# Mutational analysis of a nanobody against a DUF5625 family protein

The target was a DUF5625 family protein from the *Pseudomonas syringae* group.

Target sequence: MINLTIEDDDSYAVQLDYPYVEGDSSGRKKIWVAAGGDVQKASGHWEATGAPFDIETIVLDAQSGVEIHHSSVAHPKLTSWGSGALRAEVSRLRLKEGNYKVLVRRIGSAGDLVGVKVNVSVVKAYHGK

Starting nanobody, numbered sequentially: QVQLQESGGGLVQAGGSLRLSCAASGRTDSLLIMGWFRQAPGKEREFVAAIHLYVPKTKYVDSVKGRFTISRDNSKNTVYLEMNSLKPEDTAVYYCGAARRSTPSLDPLKGYIYWGQGTQVTVSS

Predicted starting complex, target first:
Amino acid sequence: MINLTIEDDDSYAVQLDYPYVEGDSSGRKKIWVAAGGDVQKASGHWEATGAPFDIETIVLDAQSGVEIHHSSVAHPKLTSWGSGALRAEVSRLRLKEGNYKVLVRRIGSAGDLVGVKVNVSVVKAYHGK
Amino acid sequence: QVQLQESGGGLVQAGGSLRLSCAASGRTDSLLIMGWFRQAPGKEREFVAAIHLYVPKTKYVDSVKGRFTISRDNSKNTVYLEMNSLKPEDTAVYYCGAARRSTPSLDPLKGYIYWGQGTQVTVSS
């Protein structure tokens, strides 16, 4: 569960972060494979299977407890990477200035991500998307 | 995947007190609200009290305000109903319920999808 303060009305992304040690390409690749990251097939096309679980995201108003947002994503795929983390966006929503509680729940097995650190973060989304 | 188990019911004289407990087990991290309902013979199940598990919000039916207190122990996934100044009209089977969705009022019965088996409370005059 995350306590979240929003200062600007905007679009926000809820994401999973899989940290890795910078320079540890073997460790990074292990996490990439475990999270079902893109692999190039013999046809030349890239495919991603995503994580071995689904993610449910719930956002509550911190004062009233009213449910602002409730969504799920099957097998969340990696959406960005760099600076010591692989990242998978699991939800996107508009939020007004205010205080919220963000609940992120794994549904299913961690699979090969057992023992891998997983963090949750909330960031402003890019407007051109 | 959530199991609820009530305890603490019994027979008490009017003016007396009881404390009901509801222990939740299984996938309890999915719950947002827990509450108490009661059903007397020949009557429909009615809302008594509810508590939100993530914000400091409770609700009571008017007939129990000032007499009943709902509380929780998050470390044990347990919700309590402390019942004071009991009256014969409080006699009923008390059911613990739990919901995965949050509504503005906490009391709509249809939102509660997990239920215990109930515990009898009898208040004698």

All structures and binding outcomes were computed predictions, and none was tested by experiment.

## The three CDRs

Round 1 introduced L32I+R100E+S102A. Binder Leu32 had rested against target Leu60, Arg100 had formed a salt bridge with target Glu56 close to Arg105, and Ser102 had hydrogen-bonded to the target's Gly65 backbone. With this variant, binding was expected to increase relative to the starting design, and all three mutations were kept. Ile32 grazed target Leu103 and Arg105, Glu100 had no stable partner, and Ala102 met target Val66 and paired backbones with Glu67. Relief of repulsion between the arginines may have contributed.

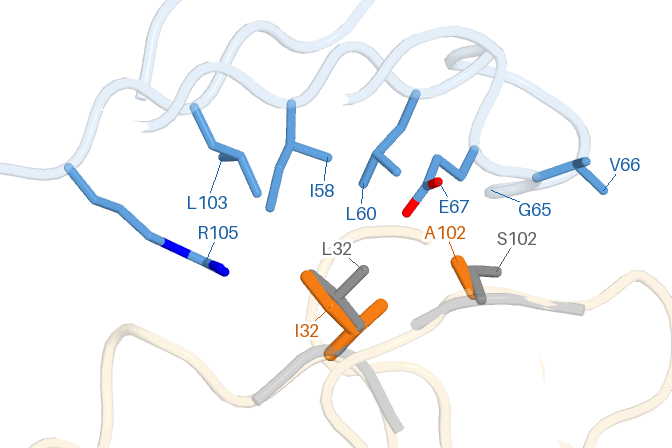
S102A and L32I are shown near target Leu60, Val66, Glu67 and Leu103, with old side chains gray, new ones orange and target residues blue. Dashes in these pictures mark polar contacts in a single prediction; the discussion ignores those that don't recur across predictions.

Round 2 tested D29S+I32V+K57N. Binder Asp29 had made a backbone hydrogen bond with target Arg105, Ile32 had brushed Leu103 and Arg105, and Lys57 had bonded to the target's Ser64 backbone. The mutations were predicted to compromise affinity severely and were discarded. No reliable binding mode emerged, leaving the cause unresolved.

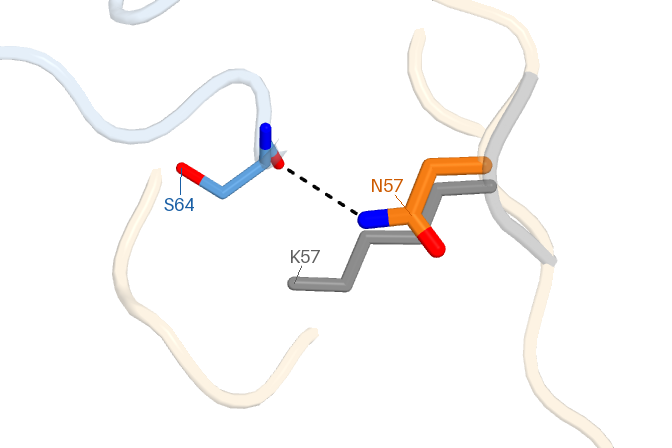
K57N is shown beside target Ser64.

Round 3 combined I32T+Y54R+R101S. Besides the light contacts of binder Ile32, these altered Tyr54, which covered target Met1, Leu60 and Leu103, and Arg101, which lay against target His70 and formed a salt bridge with Glu67. In the model, they probably left the nanobody binding far less tightly. The complex could not be placed with confidence, plausibly because nonpolar contact and a charge pair were removed together.

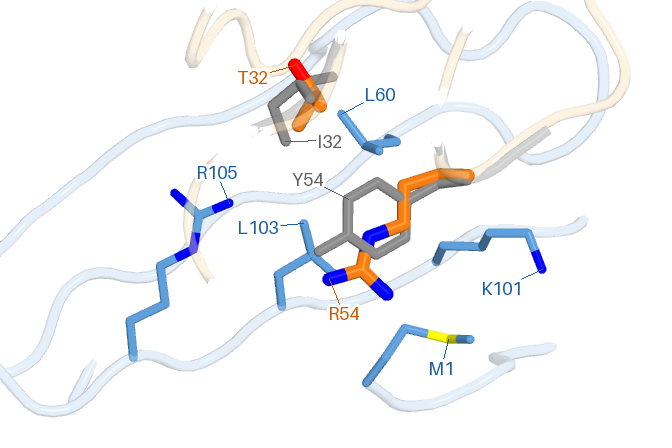
Y54R and I32T are overlaid on the earlier pose near target Met1, Leu60 and Leu103.

## CDR1 near target Arg105 and CDR3 near Val66

Round 4 made S30R+P104A, where binder Ser30 had formed a backbone hydrogen bond with target Arg105 and Pro104 had leaned on target Val66. Binding was expected to increase over the best design so far, and both mutations were carried forward. Arg30 kept the hydrogen bond and gained a salt bridge to target Glu56, while Ala104 made no lasting contact. The bridge may have outweighed the cost of approaching positively charged Arg105.

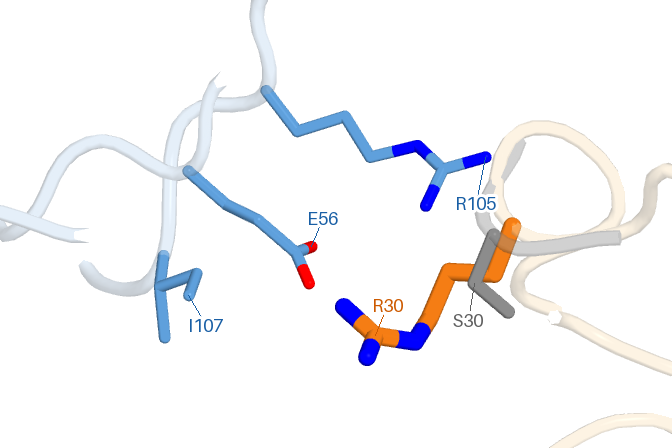
S30R is shown with target Glu56, Arg105 and Ile107.

Round 5 applied R30N+S105P+G111D, replacing that bridging arginine and two binder residues without stable target contacts. The mutations were predicted to boost affinity and were retained. Asn30 lay against target Arg105 and preserved the backbone bond, Pro105 reached target Val66, and Asp111 remained unengaged. Binder Glu100 and Ala102 gained backbone hydrogen bonds with target Arg105 and Glu67, respectively, although Lys57 lost its bond to Ser64. A neutral amide presumably avoided repulsion from Arg105, and proline may have stiffened CDR3 in a useful shape.

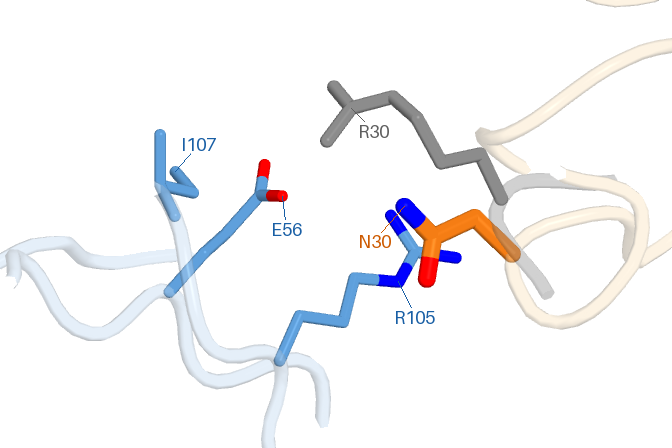
R30N is shown with target Glu56, Arg105 and Ile107.

Round 6 examined N30R+K57R+L109E. Binder Asn30 had contacted target Arg105, Lys57 had skimmed target Gln63 and Ser64, and Leu109 had lacked a steady partner. The modelled variant probably bound less tightly and was set aside. Arg30 recovered the Glu56 bridge, Arg57 settled against Ser64, and Glu109 found no partner. Renewed positive charge beside Arg105 was a possible cause, although it was not tested alone.

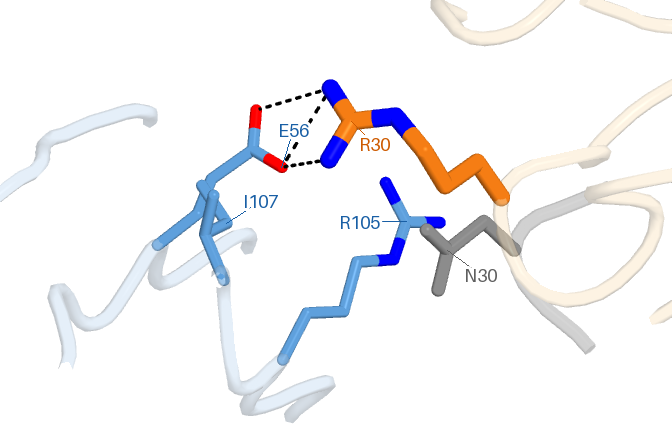
N30R is shown with target Glu56, Arg105 and Ile107.

## The target's Leu60–Leu103 surface

Round 7 introduced I32F+Y54I+P105V. By then, binder Ile32 sat against target Leu60 and Leu103, Tyr54 against Met1 and Leu103, and Pro105 against Val66. Binding was expected to decrease sharply relative to the best design so far. Phe32 contacted target Ile58 and Leu103, Ile54 shifted to target Leu60 and Lys101, and Val105 disengaged. Binder Asn30 added a hydrogen bond to Arg105, but the CDR3 bonds gained in round 5 vanished. Since every replacement was nonpolar, shape seemed to matter beyond hydrophobicity.

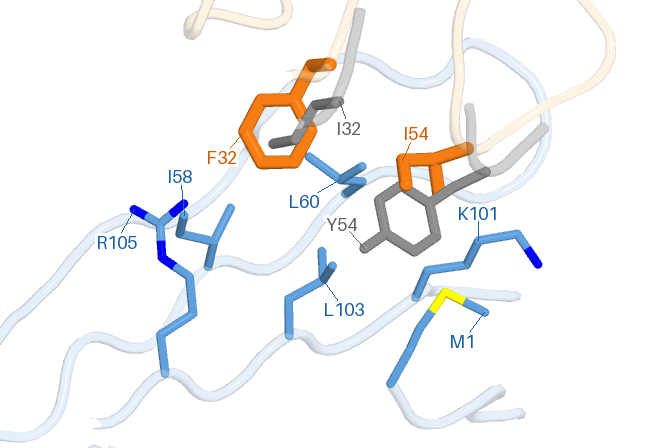
Y54I and I32F are shown among target Ile58, Leu60, Lys101 and Leu103.

Round 8 tested Y54T+R101T, changing the binder's contacts with target Met1 and Leu103, and with Glu67 and His70. The pair was predicted to compromise affinity heavily. No dependable complex was obtained, perhaps because threonine could match neither the ring's surface nor arginine's reach and charge.

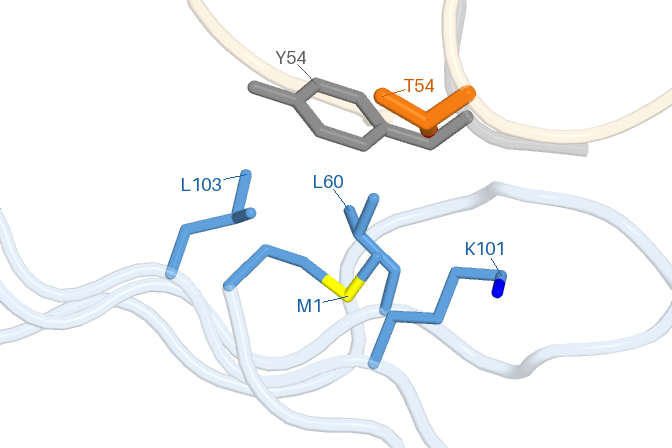
Y54T is overlaid on the earlier pose near target Met1 and Leu103.

Round 9 made I32L+A104G, where binder Ile32 had spanned both target leucines and Ala104 had grazed Val66. The computed result was probably weaker binding. Leu32 retained only Leu60, and Gly104 still brushed Val66, but the binder's Glu100 bond to Arg105 and Pro105 contact with Val66 disappeared. Leucine's different branching or glycine's flexibility could have loosened the fit.

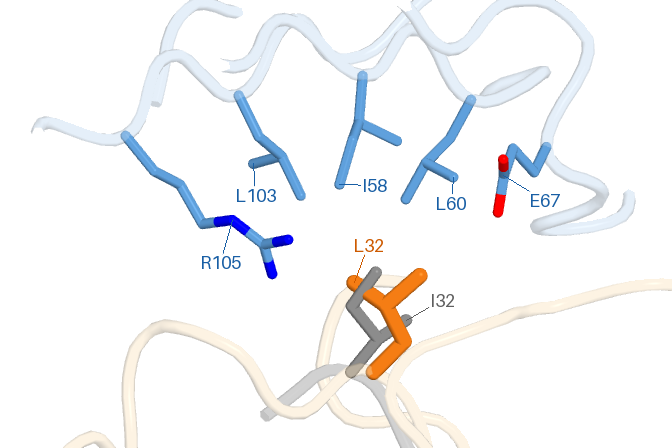
I32L is shown with target Ile58, Leu60 and Leu103.

Round 10 applied N30S+I32L+P105S, restoring the binder's starting residues opposite target Arg105, the leucine pair and Val66. Binding was expected to fall far below that of the best design so far. Ser30 touched Arg105 without its hydrogen bond, Leu32 again reached only Leu60, and Ser105 left Val66. Binder Glu100 and Ala102 each lost a backbone bond, and Arg101 no longer lay against Glu67. As in round 7, this suggested that Pro105 helped organize CDR3.

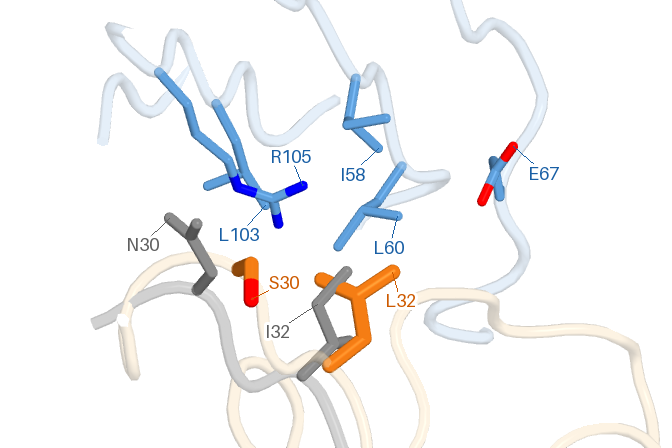
I32L and N30S are shown with target Leu60, Leu103 and Arg105.

## CDR2 and the target's Ala62–Glu67 loop

Round 11 combined N30W+A102F+A104K. Binder Asn30 had engaged target Arg105, Ala102 had bonded with Glu67, and Ala104 had lightly touched Val66. The mutations were predicted to compromise affinity greatly. Trp30 additionally reached target Ile107, Phe102 covered Gly65 and Val66, and Lys104 met Val66. However, binder Ile32 lost Leu60 and Pro105 lost Val66, suggesting that the added bulk displaced better-fitting contacts.

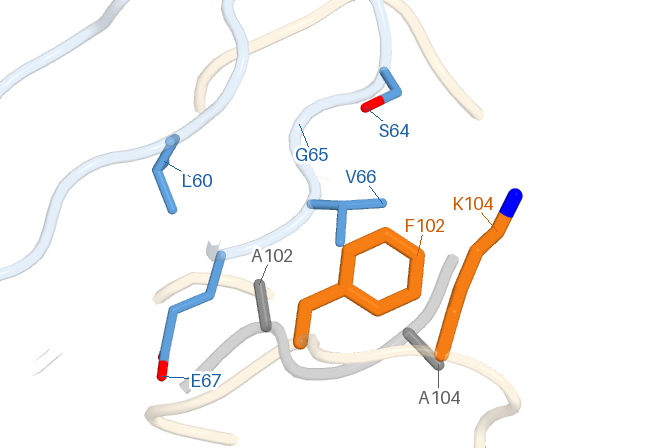
A102F and A104K are shown beside target Gly65, Val66 and Glu67.

Round 12 examined Y54R+K57N, at binder residues that had rested on target Met1 and Leu103 and skimmed Gln63 and Ser64, respectively. In the model, the pair probably left binding much weaker. No credible arrangement emerged, and arginine may have been ill suited to a nonpolar patch bordered by target Lys101.

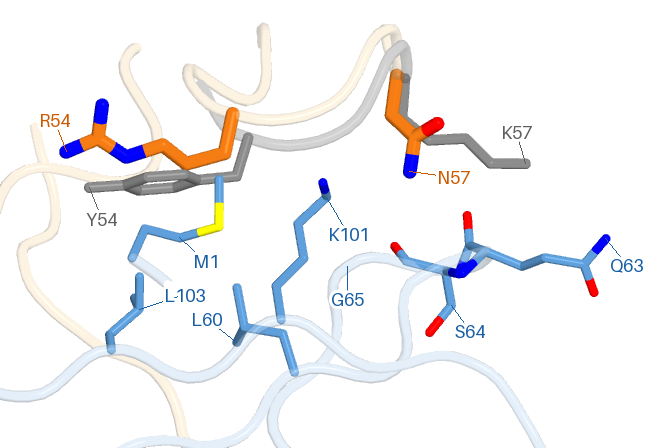
Y54R and K57N are overlaid on the earlier pose near target Met1, Ser64, Lys101 and Leu103.

Round 13 introduced Y54V+A102E+P105F, where the binder had contacted target Met1 and Leu103, Glu67, and Val66, respectively. Binding was expected to decrease steeply relative to the best design so far. Without a reliable structure, explanations such as valine's short reach or repulsion between binder Glu102 and target Glu67 remained speculative.

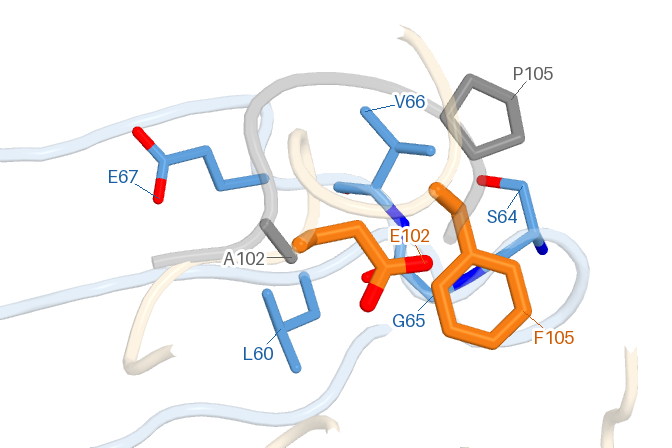
A102E and P105F are overlaid on the earlier pose near target Val66 and Glu67.

Round 14 tested Y54L+K57L+A102S. Binder Tyr54 had covered target Met1 and Leu103, Lys57 had grazed Gln63 and Ser64, and Ala102 had bonded with Glu67. The mutations were predicted to leave affinity about unchanged and were not adopted. Leu54 lay against target Lys101 and Leu103, with a backbone bond to Lys101, and Leu57 brushed Ser64. Ser102 kept the backbone pairing and bonded to target Gly65, while binder Arg101 lost its packing against Glu67. Leucine apparently had enough nonpolar reach to replace tyrosine, though compensation by the other mutations remained possible.

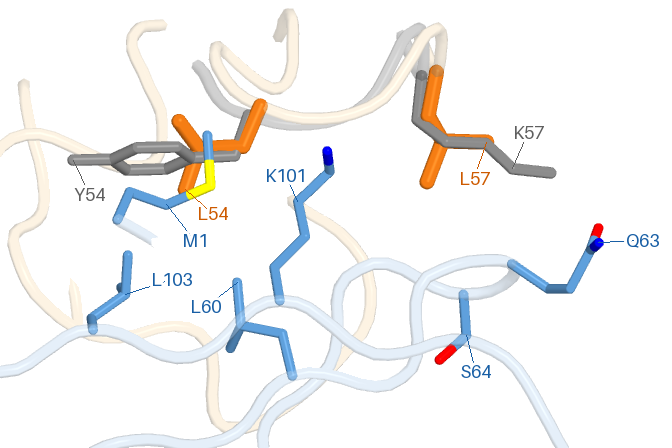
Y54L and K57L are shown with target Ser64, Lys101 and Leu103.

Round 15 made Y54E+E100Q, replacing the binder's ring on target Met1 and Leu103 and the glutamate that shared a backbone bond with Arg105. The modelled variant probably bound far less tightly. It had no trustworthy binding mode, possibly because placing a carboxylate against nonpolar residues was costly.

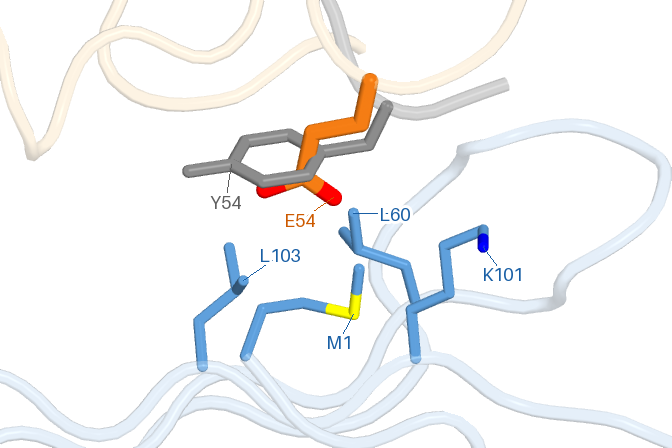
Y54E is overlaid on the earlier pose near target Met1, Leu60 and Leu103.

## The interface as a whole

The best design overall came from round 5 and carried S30N+L32I+R100E+S102A+P104A+S105P+G111D. Its predicted binding was far better than that of the starting nanobody, with moderate confidence in the interface.

Final sequence: QVQLQESGGGLVQAGGSLRLSCAASGRTDNLIIMGWFRQAPGKEREFVAAIHLYVPKTKYVDSVKGRFTISRDNSKNTVYLEMNSLKPEDTAVYYCGAAERATAPLDPLKDYIYWGQGTQVTVSS

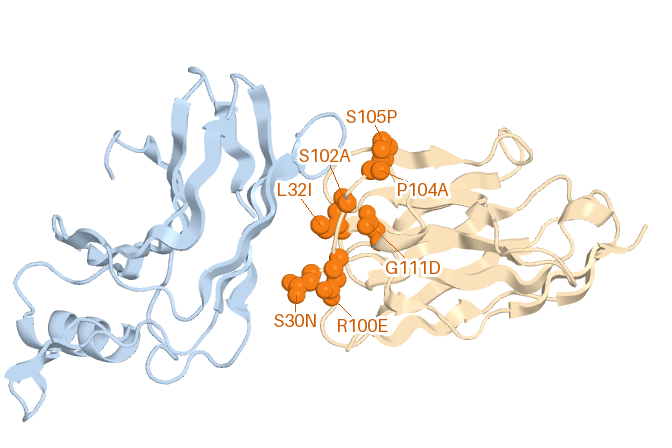
The final complex is shown with the target pale blue, the binder pale orange and side chains that differ from the start as orange spheres.

Because mutations were always grouped, preferences at single positions remained inferences. On the target's nonpolar surface, the predictions favored binder Ile32 across Leu60 and Leu103, and tyrosine or possibly leucine at position 54. Near target Arg105, they favored neutral Asn30 and acidic Glu100 over arginines. Along the target loop, they favored a small residue at binder position 102 for backbone pairing with Glu67, Pro105 against Val66, and Arg101 reaching Glu67 and nearby His70. Binder His52 and Val55 also contacted this loop around Gly65 but were never varied. The predictions argued against charged or β-branched residues at binder position 54, replacing Ile32, Arg101 or Pro105, and adding bulk at positions 30, 102 and 104 together.